An RNA-binding protein from Parvibaculaceae poses a mixed chemical problem. The site considered here consists of loops rich in glycine and proline, together with neighboring strands, and it sets nonpolar patches and exposed backbone among charges of both signs. A binder must cover this surface while accommodating its polar groups.

The target sequence is: MTPEHTRSDSRASGKKSPERTCIATGETGTPASLIRFAIGPEGEVVADLEGKLPGRGIWVSARREAIEKAVAKGLFARAARRSVKAPADLADQVEAGLRRRVLALLGLARKAGQLMAGLAKVEDTAAKAHVVALFLASDAGAEGQRNAGALSARTNAPVVTAFSAEQLGLALGRPNVVHAALTAGGAARKGPARQMSQPGAQERGNAEGGLASGAPVRDKLSRLILDEVGRLQGFLGGA

The starting design, a 69-residue helical minibinder, is: DDDDDLEAELFEALLRQLAREIKKRRASDDSDDDSDEAEEKLYREAWQIYKANGGSFKEFIAQLKQYAR

Predicted complex (target, then binder):
């Protein structure tokens, strides 16, 4: 199966996404840290979060202020070398799109058995598997925050707080979800074993012993989710 | 009514063809790829039909994304 198969043969050596330069800040990054924009048939500036739109790719750092600068300073027109129609609310459209995209991917992760919901299930998962991200409802109270902190310390997983309990619940098919955990896949993963302190050697051994660059759908889905969460968090800005 | 159905069928055919061209380009190109002239023409034609029927560009893009999944 080859479409999302990264041409395994022309693979990893040159297969990383090439770096792009932000038109607003001059920063370079990969698509994981940038937002692609395409120009529509009548000059419409459109965020292309999935890379599926026709048109010349114009890239901006995944930060609200960078997009607002690009709109305010007419930088899309300069980059496109033509007049364009950049909506005044473009940054708001990007934020909403990133939120929808992350939640949709979380739904896929649940179907794949990679997303567990509920404090008890998350604690059990943390003991048995490699947790790559924790989700804490943005409207969680102090107890929820303490629980997420403890889980983060135990798993070394980042805590994502971009979604309300209702939003997480909707993505997971429940009324409300305060805690969720994303795993790297497979119940056979040894989250606690990774806590046994051979982090570097084991990680590199994995790279050699069965490098799964682009192969396992589970690994690819987790990486995509982490990339999209990273874009969203950069957009919300720890600042 | 029959004219509306024919135009809707044309729109869907253009969207399907555009989605095929996008997928083909993405499969063969690097991540900096620009669309080609044929792809751009399909894009414009599909949009003109959708717009003429009172559709918004936002809705048009949403439809295109579904076909190009």
């Amino acid at each position: 199966m080859t479409p999302e198969h990264t041409r395994s043969d022309s693979r990893a050596s040159g297969k990383k996404s090439p770096e792009r330069t932000c038109i607003a800040t001059g920063e370079t990054g990969t698509p994981a840290s940038l937002i692609r924009f395409a120009i529509g048939p009548e000059g419409e500036v459109v965020a292309d979060l999935e890379g599926k739109l026709p048109g010349r790719g114009i890239w901006v750092s995944a930060r609200r202020e960078a997009i607002e600068k690009a709109v305010a300073k007419g930088l899309f027109a300069r980059a496109a070398r033509r007049s364009v129609k950049a909506p005044a609310d473009l940054a708001d459209q990007v934020e909403a799109g990133l939120r929808r995209r992350v939640l949709a991917l979380l739904g896929l992760a649940r179907k794949a058995g990679q997303l567990m919901a509920g404090l008890a299930k998350v604690e059990d998962t943390a003991a048995k598997a490699h947790v790559v991200a924790l989700f804490l409802a943005s409207d969680a109270g102090a107890e929820g925050q303490r629980n997420a902190g403890a889980l983060s310390a135990r798993t070394n997983a980042p805590v994502v707080t971009a979604f309300s309990a209702e939003q997480l619940g909707l993505a997971l098919g429940r009324p409300n979800v305060v805690h969720a955990a994303l795993t790297a896949g497979g119940a056979a993963r040894k989250g606690p074993a990774r806590q046994m302190s051979q982090p570097g050697a084991q990680e590199r051994g994995n790279a050699e012993g069965g490098l799964a660059s682009g192969a396992p759908v589970r690994d690819k889905l987790s990486r995509l989710i982490l990339d999209e969460v990273g874009r969203l968090q950069g957009f919300l800005g720890g600042a | 009514d029959d004219d509306d159905d024919l135009e809707a069928e044309l729109f869907e055919a253009l969207l399907r063809q555009l989605a095929r061209e996008i997928k083909k380009r993405r499969a063969s190109d690097d991540s900096d790829d620009d669309s080609d002239e044929a792809e751009e023409k399909l894009y414009r034609e599909a949009w003109q039909i959708y717009k003429a029927n009172g559709g918004s560009f936002k809705e048009f893009i949403a439809q295109l994304k579904q076909y190009a999944r």

None of these binders has been made or assayed, so every structure and every effect on binding is a prediction.

At the outset, binder Leu18 and Ile22 in helix 1, Tyr43 in helix 2 and Leu64 in helix 3 gather around target Pro54. Binder Trp47 and Phe57 meet target Pro41, and binder Lys51 forms a salt bridge with target Glu42. Each trial is compared with the baseline, the best design so far.

Trial 1 changes binder serine 31 to glutamate, and the predicted verdict for binding is no change. This loop serine makes a backbone hydrogen bond to target Arg20, whereas glutamate only grazes Ser17, Pro18 and Arg20. The added charge finds no salt bridge, and the mutation is not kept.

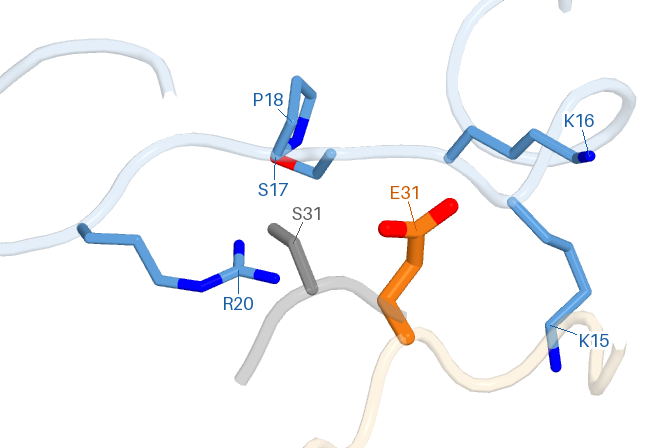
Serine 31 to glutamate near target Ser17, Pro18 and Arg20, with the old binder overlaid on the new pose; in close-ups the old side chain is gray, the new one orange and the target's residues blue. In every panel, a dashed line is a polar contact in that particular model; the description keeps to bonds found in a majority of the models.

Trial 2 changes alanine 27 to leucine, and the variant is predicted to bind no differently. Neither side chain at this helix 1 position touches the target consistently, so the extra hydrocarbon apparently has nothing to bury. Alanine stays.

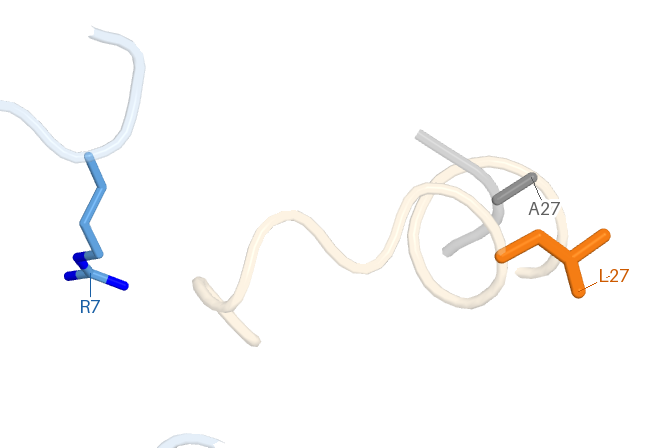
Alanine 27 to leucine, shown with target Arg7.

In trial 3, aspartate 34 to methionine leaves the modelled hold on the target as it was. The aspartate, early in helix 2, rests against target Arg56 and hydrogen-bonds to the backbone of Gly57; methionine merely brushes Arg56. Those contacts seem dispensable, but with no gain the baseline stands.

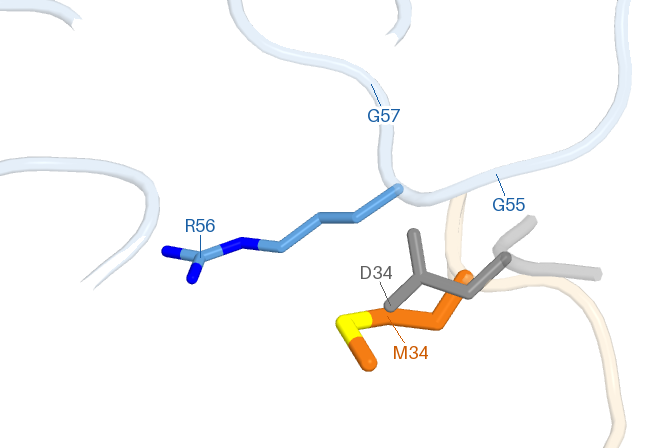
Aspartate 34 to methionine beside target Gly55, Arg56 and Gly57.

When trial 4 introduces lysine 65 to tyrosine, the predicted verdict is impairment. The lysine, in helix 3, lies against target Leu53, but the variant cannot be placed reliably on the target. A rigid ring may fit poorly where a flexible chain can adapt, so lysine is retained.

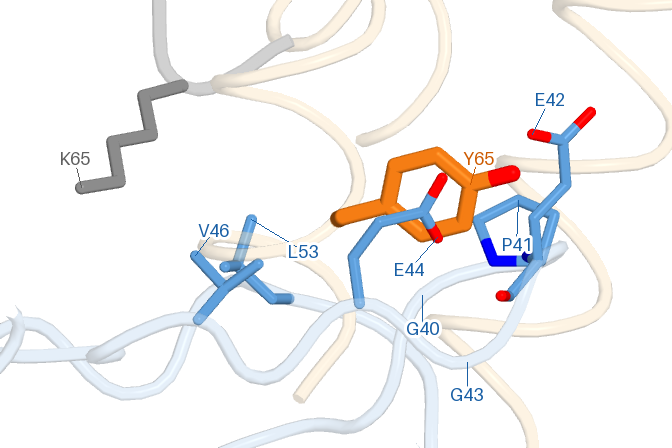
Lysine 65 to tyrosine, overlaid on the earlier design's pose, with target Pro41, Glu44, Val46 and Leu53.

Trial 5 changes arginine 44 to glutamate, and the variant is expected to bind about as before. Both residues only skim target Pro41 from helix 2, although binder Arg26 loses its close fit against target Gly51. Charge at position 44 seems to matter little, and arginine remains.

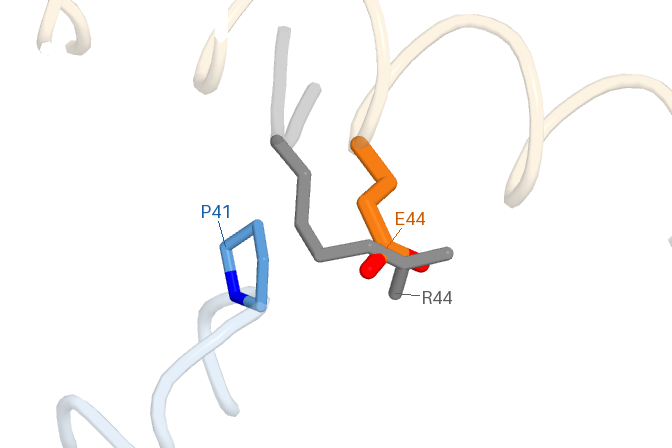
Arginine 44 to glutamate near target Pro41.

In trial 6, arginine 26 to isoleucine tightens the predicted hold. From helix 1, arginine touches target Gly51 and hydrogen-bonds to its backbone; isoleucine instead leans on Lys52. A lysine has a hydrocarbon stem that a nonpolar neighbor can cover, and removing a positive charge nearby may also help. Binder Arg25 gains a hydrogen bond to the Lys52 backbone and binder Lys51 draws against target Glu42, while binder Leu18, Lys65 and Ala68 lose contacts. Ile26 enters the baseline.

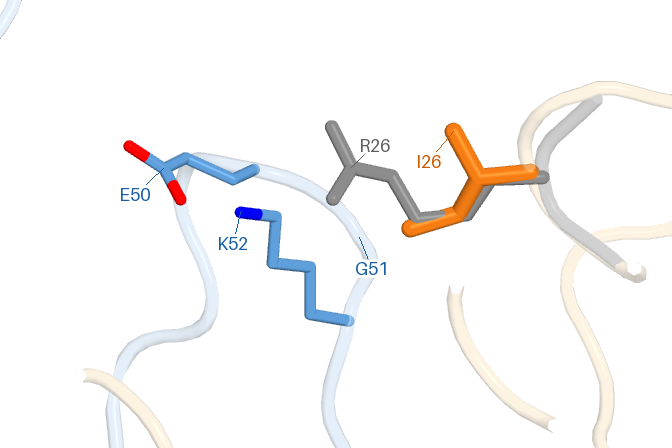
Arginine 26 to isoleucine by target Glu50, Gly51 and Lys52, with the old binder overlaid on the new pose.

Trial 7 introduces glutamate 39 to asparagine, and the computed verdict is weaker binding. Glutamate reaches from helix 2 to target Pro54, whereas the shorter asparagine makes no lasting contact. The binder shifts, and its Ile26 leaves target Lys52. New contacts, including a salt bridge from binder Lys65 to target Glu50, evidently do not compensate. Glutamate stays, perhaps valuable for its reach.

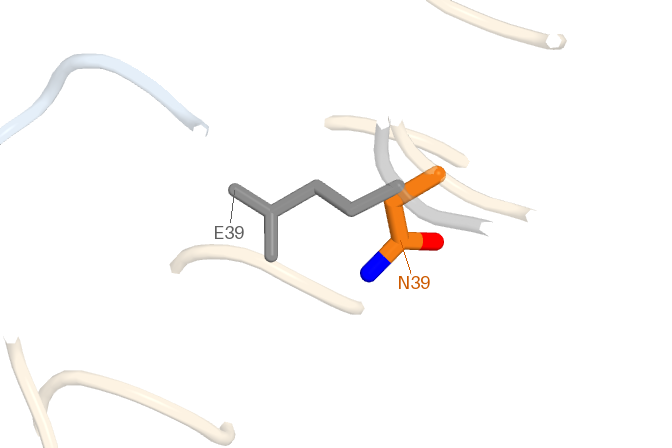
Glutamate 39 to asparagine, with the old binder overlaid on the new pose and no target residue near enough to draw.

Trial 8 combines serine 35 to arginine with tyrosine 43 to glutamine, and the variant is predicted to bind far more weakly. In the baseline these helix 2 residues both touch target Pro54; the serine also hydrogen-bonds to the Gly55 backbone, and the tyrosine covers Pro41. The variant has no dependable binding arrangement. Crowding by arginine or loss of nonpolar cover could be responsible, but the effects cannot be separated. Both mutations are discarded.

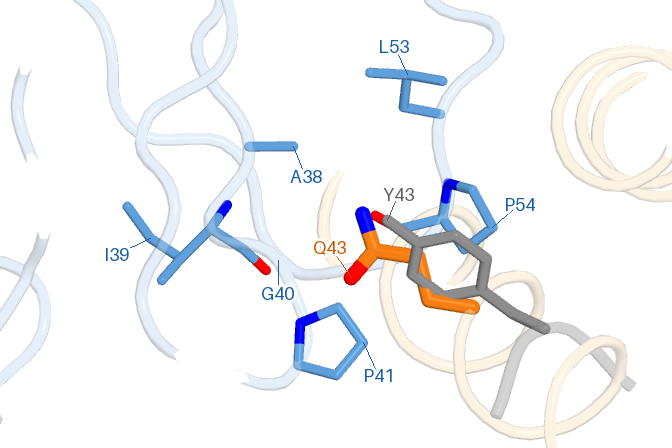
Tyrosine 43 to glutamine, overlaid on the earlier design's pose, with target Gly40, Pro41, Leu53 and Pro54.

In trial 9, aspartate 33 to glutamine leaves the expected hold essentially unchanged. Aspartate, at the start of helix 2, forms a salt bridge with target Arg20, while glutamine has no steady partner. That bridge appears to be worth little in this baseline, which is kept.

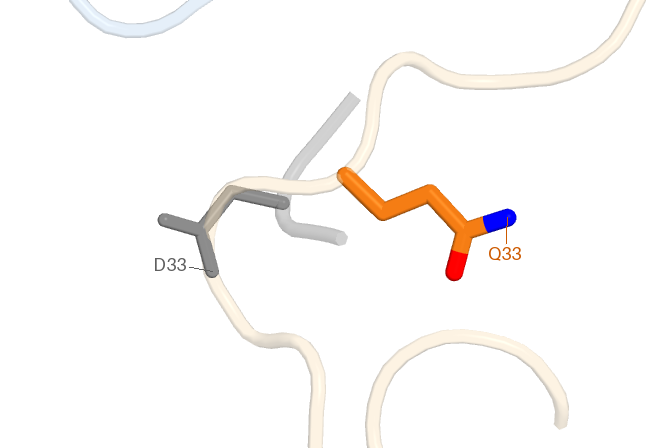
Aspartate 33 to glutamine, with the old binder overlaid on the new pose and no target residue within drawing range.

With phenylalanine 57 to asparagine in trial 10, the predicted verdict is severe impairment. The helix 3 ring lies across target Gly40, Pro41, Glu44 and Val46, and without it the binder finds no convincing position. A small polar amide probably cannot replace this broad nonpolar cover. Phenylalanine stays.

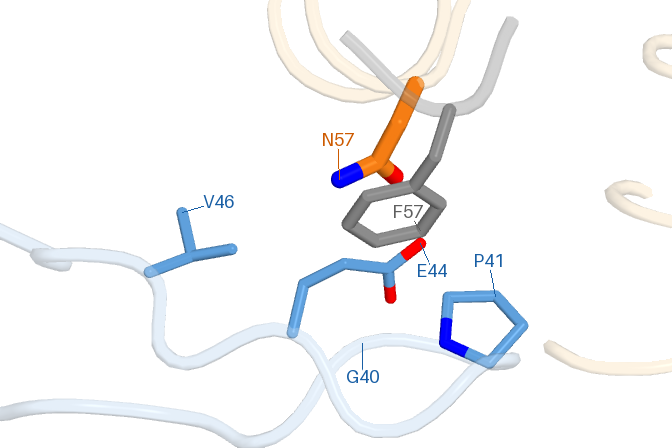
Phenylalanine 57 to asparagine among target Gly40, Pro41, Glu44 and Val46.

Trial 11 changes isoleucine 22 to valine, and the variant is computed to bind more strongly. In the baseline, isoleucine touches only target Lys52; valine, one carbon smaller, meets Lys52, Leu53 and Pro54. The trimming may let helix 1 settle closer to this loop. Binder Leu18 regains Pro54, and binder Arg25 moves its hydrogen bond to the Leu53 backbone. Binder Asp33 gains a backbone hydrogen bond to target Gly57 as Asp34 loses its contacts. Val22 is carried forward.

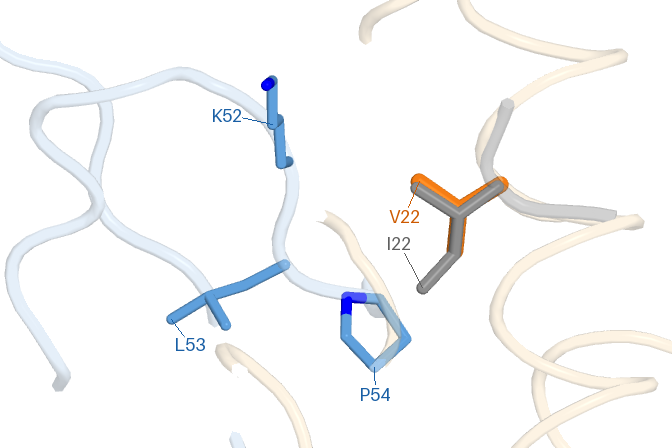
Isoleucine 22 to valine against target Lys52, Leu53 and Pro54, with the old binder overlaid on the new pose.

In trial 12, aspartate 33 to glutamate loosens the modelled hold. Aspartate now nestles against target Arg20 and Trp59, with a salt bridge to the former and hydrogen bonds to Trp59 and the Gly57 backbone. Glutamate trades all this for a salt bridge to Arg56. The longer chain may disturb a network that was absent when glutamine was tolerated here. Aspartate remains.

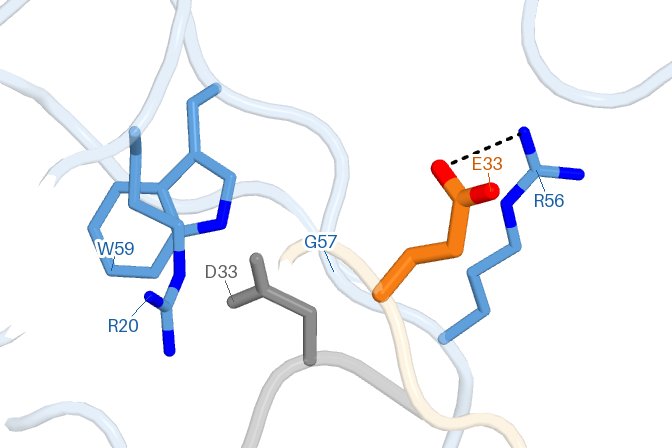
Aspartate 33 to glutamate with target Arg20, Arg56, Gly57 and Trp59.

Trial 13 introduces phenylalanine 57 to asparagine on the Val22 baseline, and the predicted verdict is again a large loss. The ring still spans target Gly40, Pro41, Glu44 and Val46, and the variant again cannot be positioned with confidence. The better fit of helix 1 apparently cannot substitute for it, so Phe57 is retained.

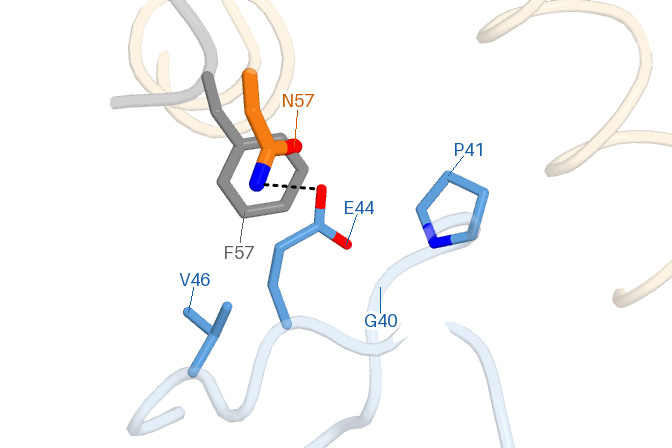
Phenylalanine 57 to asparagine on the Val22 baseline, with target Gly40, Pro41, Glu44 and Val46.

Trial 14 changes tyrosine 43 to isoleucine, and the variant is expected to bind more weakly. Tyrosine touches target Gly40, Pro41, Pro54 and Gly55, while isoleucine keeps only the prolines. Binder Asp33 also loses its hydrogen bonds to target Gly57 and Trp59, and binder Ser35 no longer rests on Gly55. A short, branched side chain may fill this space poorly. The mutation is dropped.

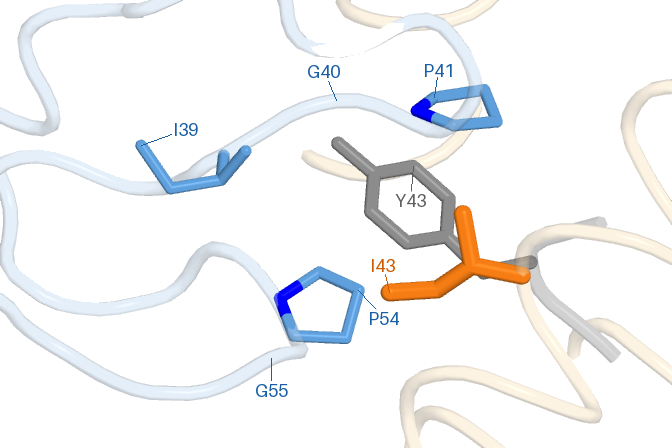
Tyrosine 43 to isoleucine with target Gly40, Pro41, Pro54 and Gly55.

In trial 15, aspartate 36 to tyrosine together with alanine 68 to leucine makes the predicted hold tighter. In helix 2, Asp36 has no regular partner, but tyrosine lies against target Gly55 and Arg56. In helix 3, leucine extends alanine's contact with target Lys52 to Leu53. Binder Asp33 gains a salt bridge to Arg56 while losing its hydrogen bonds to Gly57 and Trp59. Each larger side chain plausibly buries more surface, though neither can be credited alone. Both join the baseline.

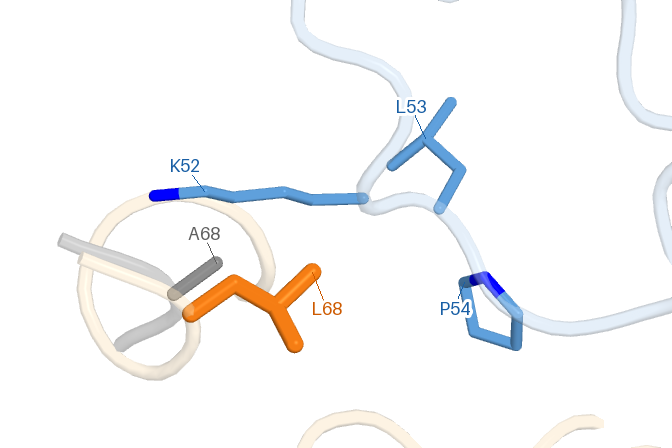
Alanine 68 to leucine beside target Lys52, Leu53 and Pro54.

When trial 16 introduces tyrosine 43 to methionine, the predicted verdict is improvement. Methionine gives up tyrosine's contact with target Gly40 and keeps Pro41 and Pro54. Isoleucine touches the same prolines yet fares worse, so the contacts alone do not explain the result. The flexible, unbranched methionine may fit between them better, although the baseline also differs. Met43 is kept.

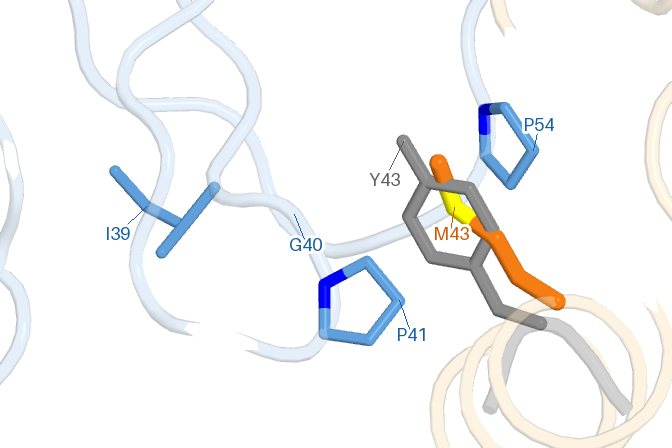
Tyrosine 43 to methionine with target Gly40, Pro41 and Pro54.

The best design thus carries Val22, Ile26, Tyr36, Met43 and Leu68. It is predicted to bind far better than the starting design, with a confidently modelled interface.

Its sequence is: DDDDDLEAELFEALLRQLAREVKKRIASDDSDDDSYEAEEKLMREAWQIYKANGGSFKEFIAQLKQYLR

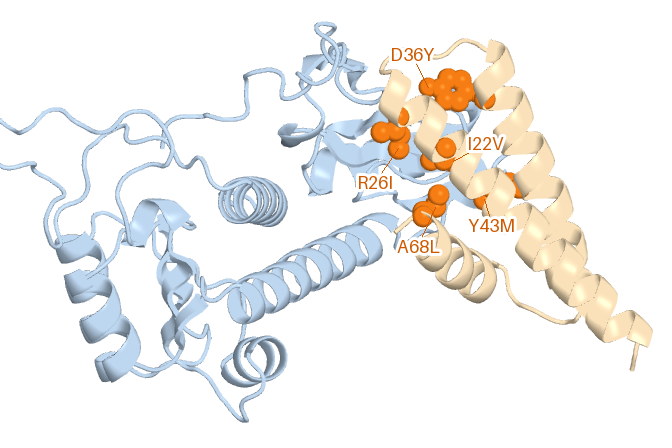
The final complex, with the target pale blue, the binder pale orange and side chains that differ from the start as orange spheres.

For this target, the predictions favor well-fitted nonpolar cover over two neighboring patches. At target Pro41 and Val46, they favor a broad ring at binder position 57, with Trp47 also covering the proline. Along target Lys52 to Pro54, they favor a compact valine at 22 and isoleucine at 26, supported by Leu18 and Leu64. Methionine at 43 links the patches, and Tyr36 and Leu68, favored as a pair, extend the cover.

Polar contacts border this core: binder Trp47 and Lys51 engage target Glu42, binder Asp33 pairs with target Arg56, and binder Arg25 and Glu39 bond to the loop backbone. The predictions disfavor asparagine at 57 or 39, isoleucine at 43, tyrosine at 65, glutamate at 33, and Arg35 combined with Gln43. The substitutions tried at 27, 31, 34 and 44, which make little or no contact with the target, bring no predicted benefit.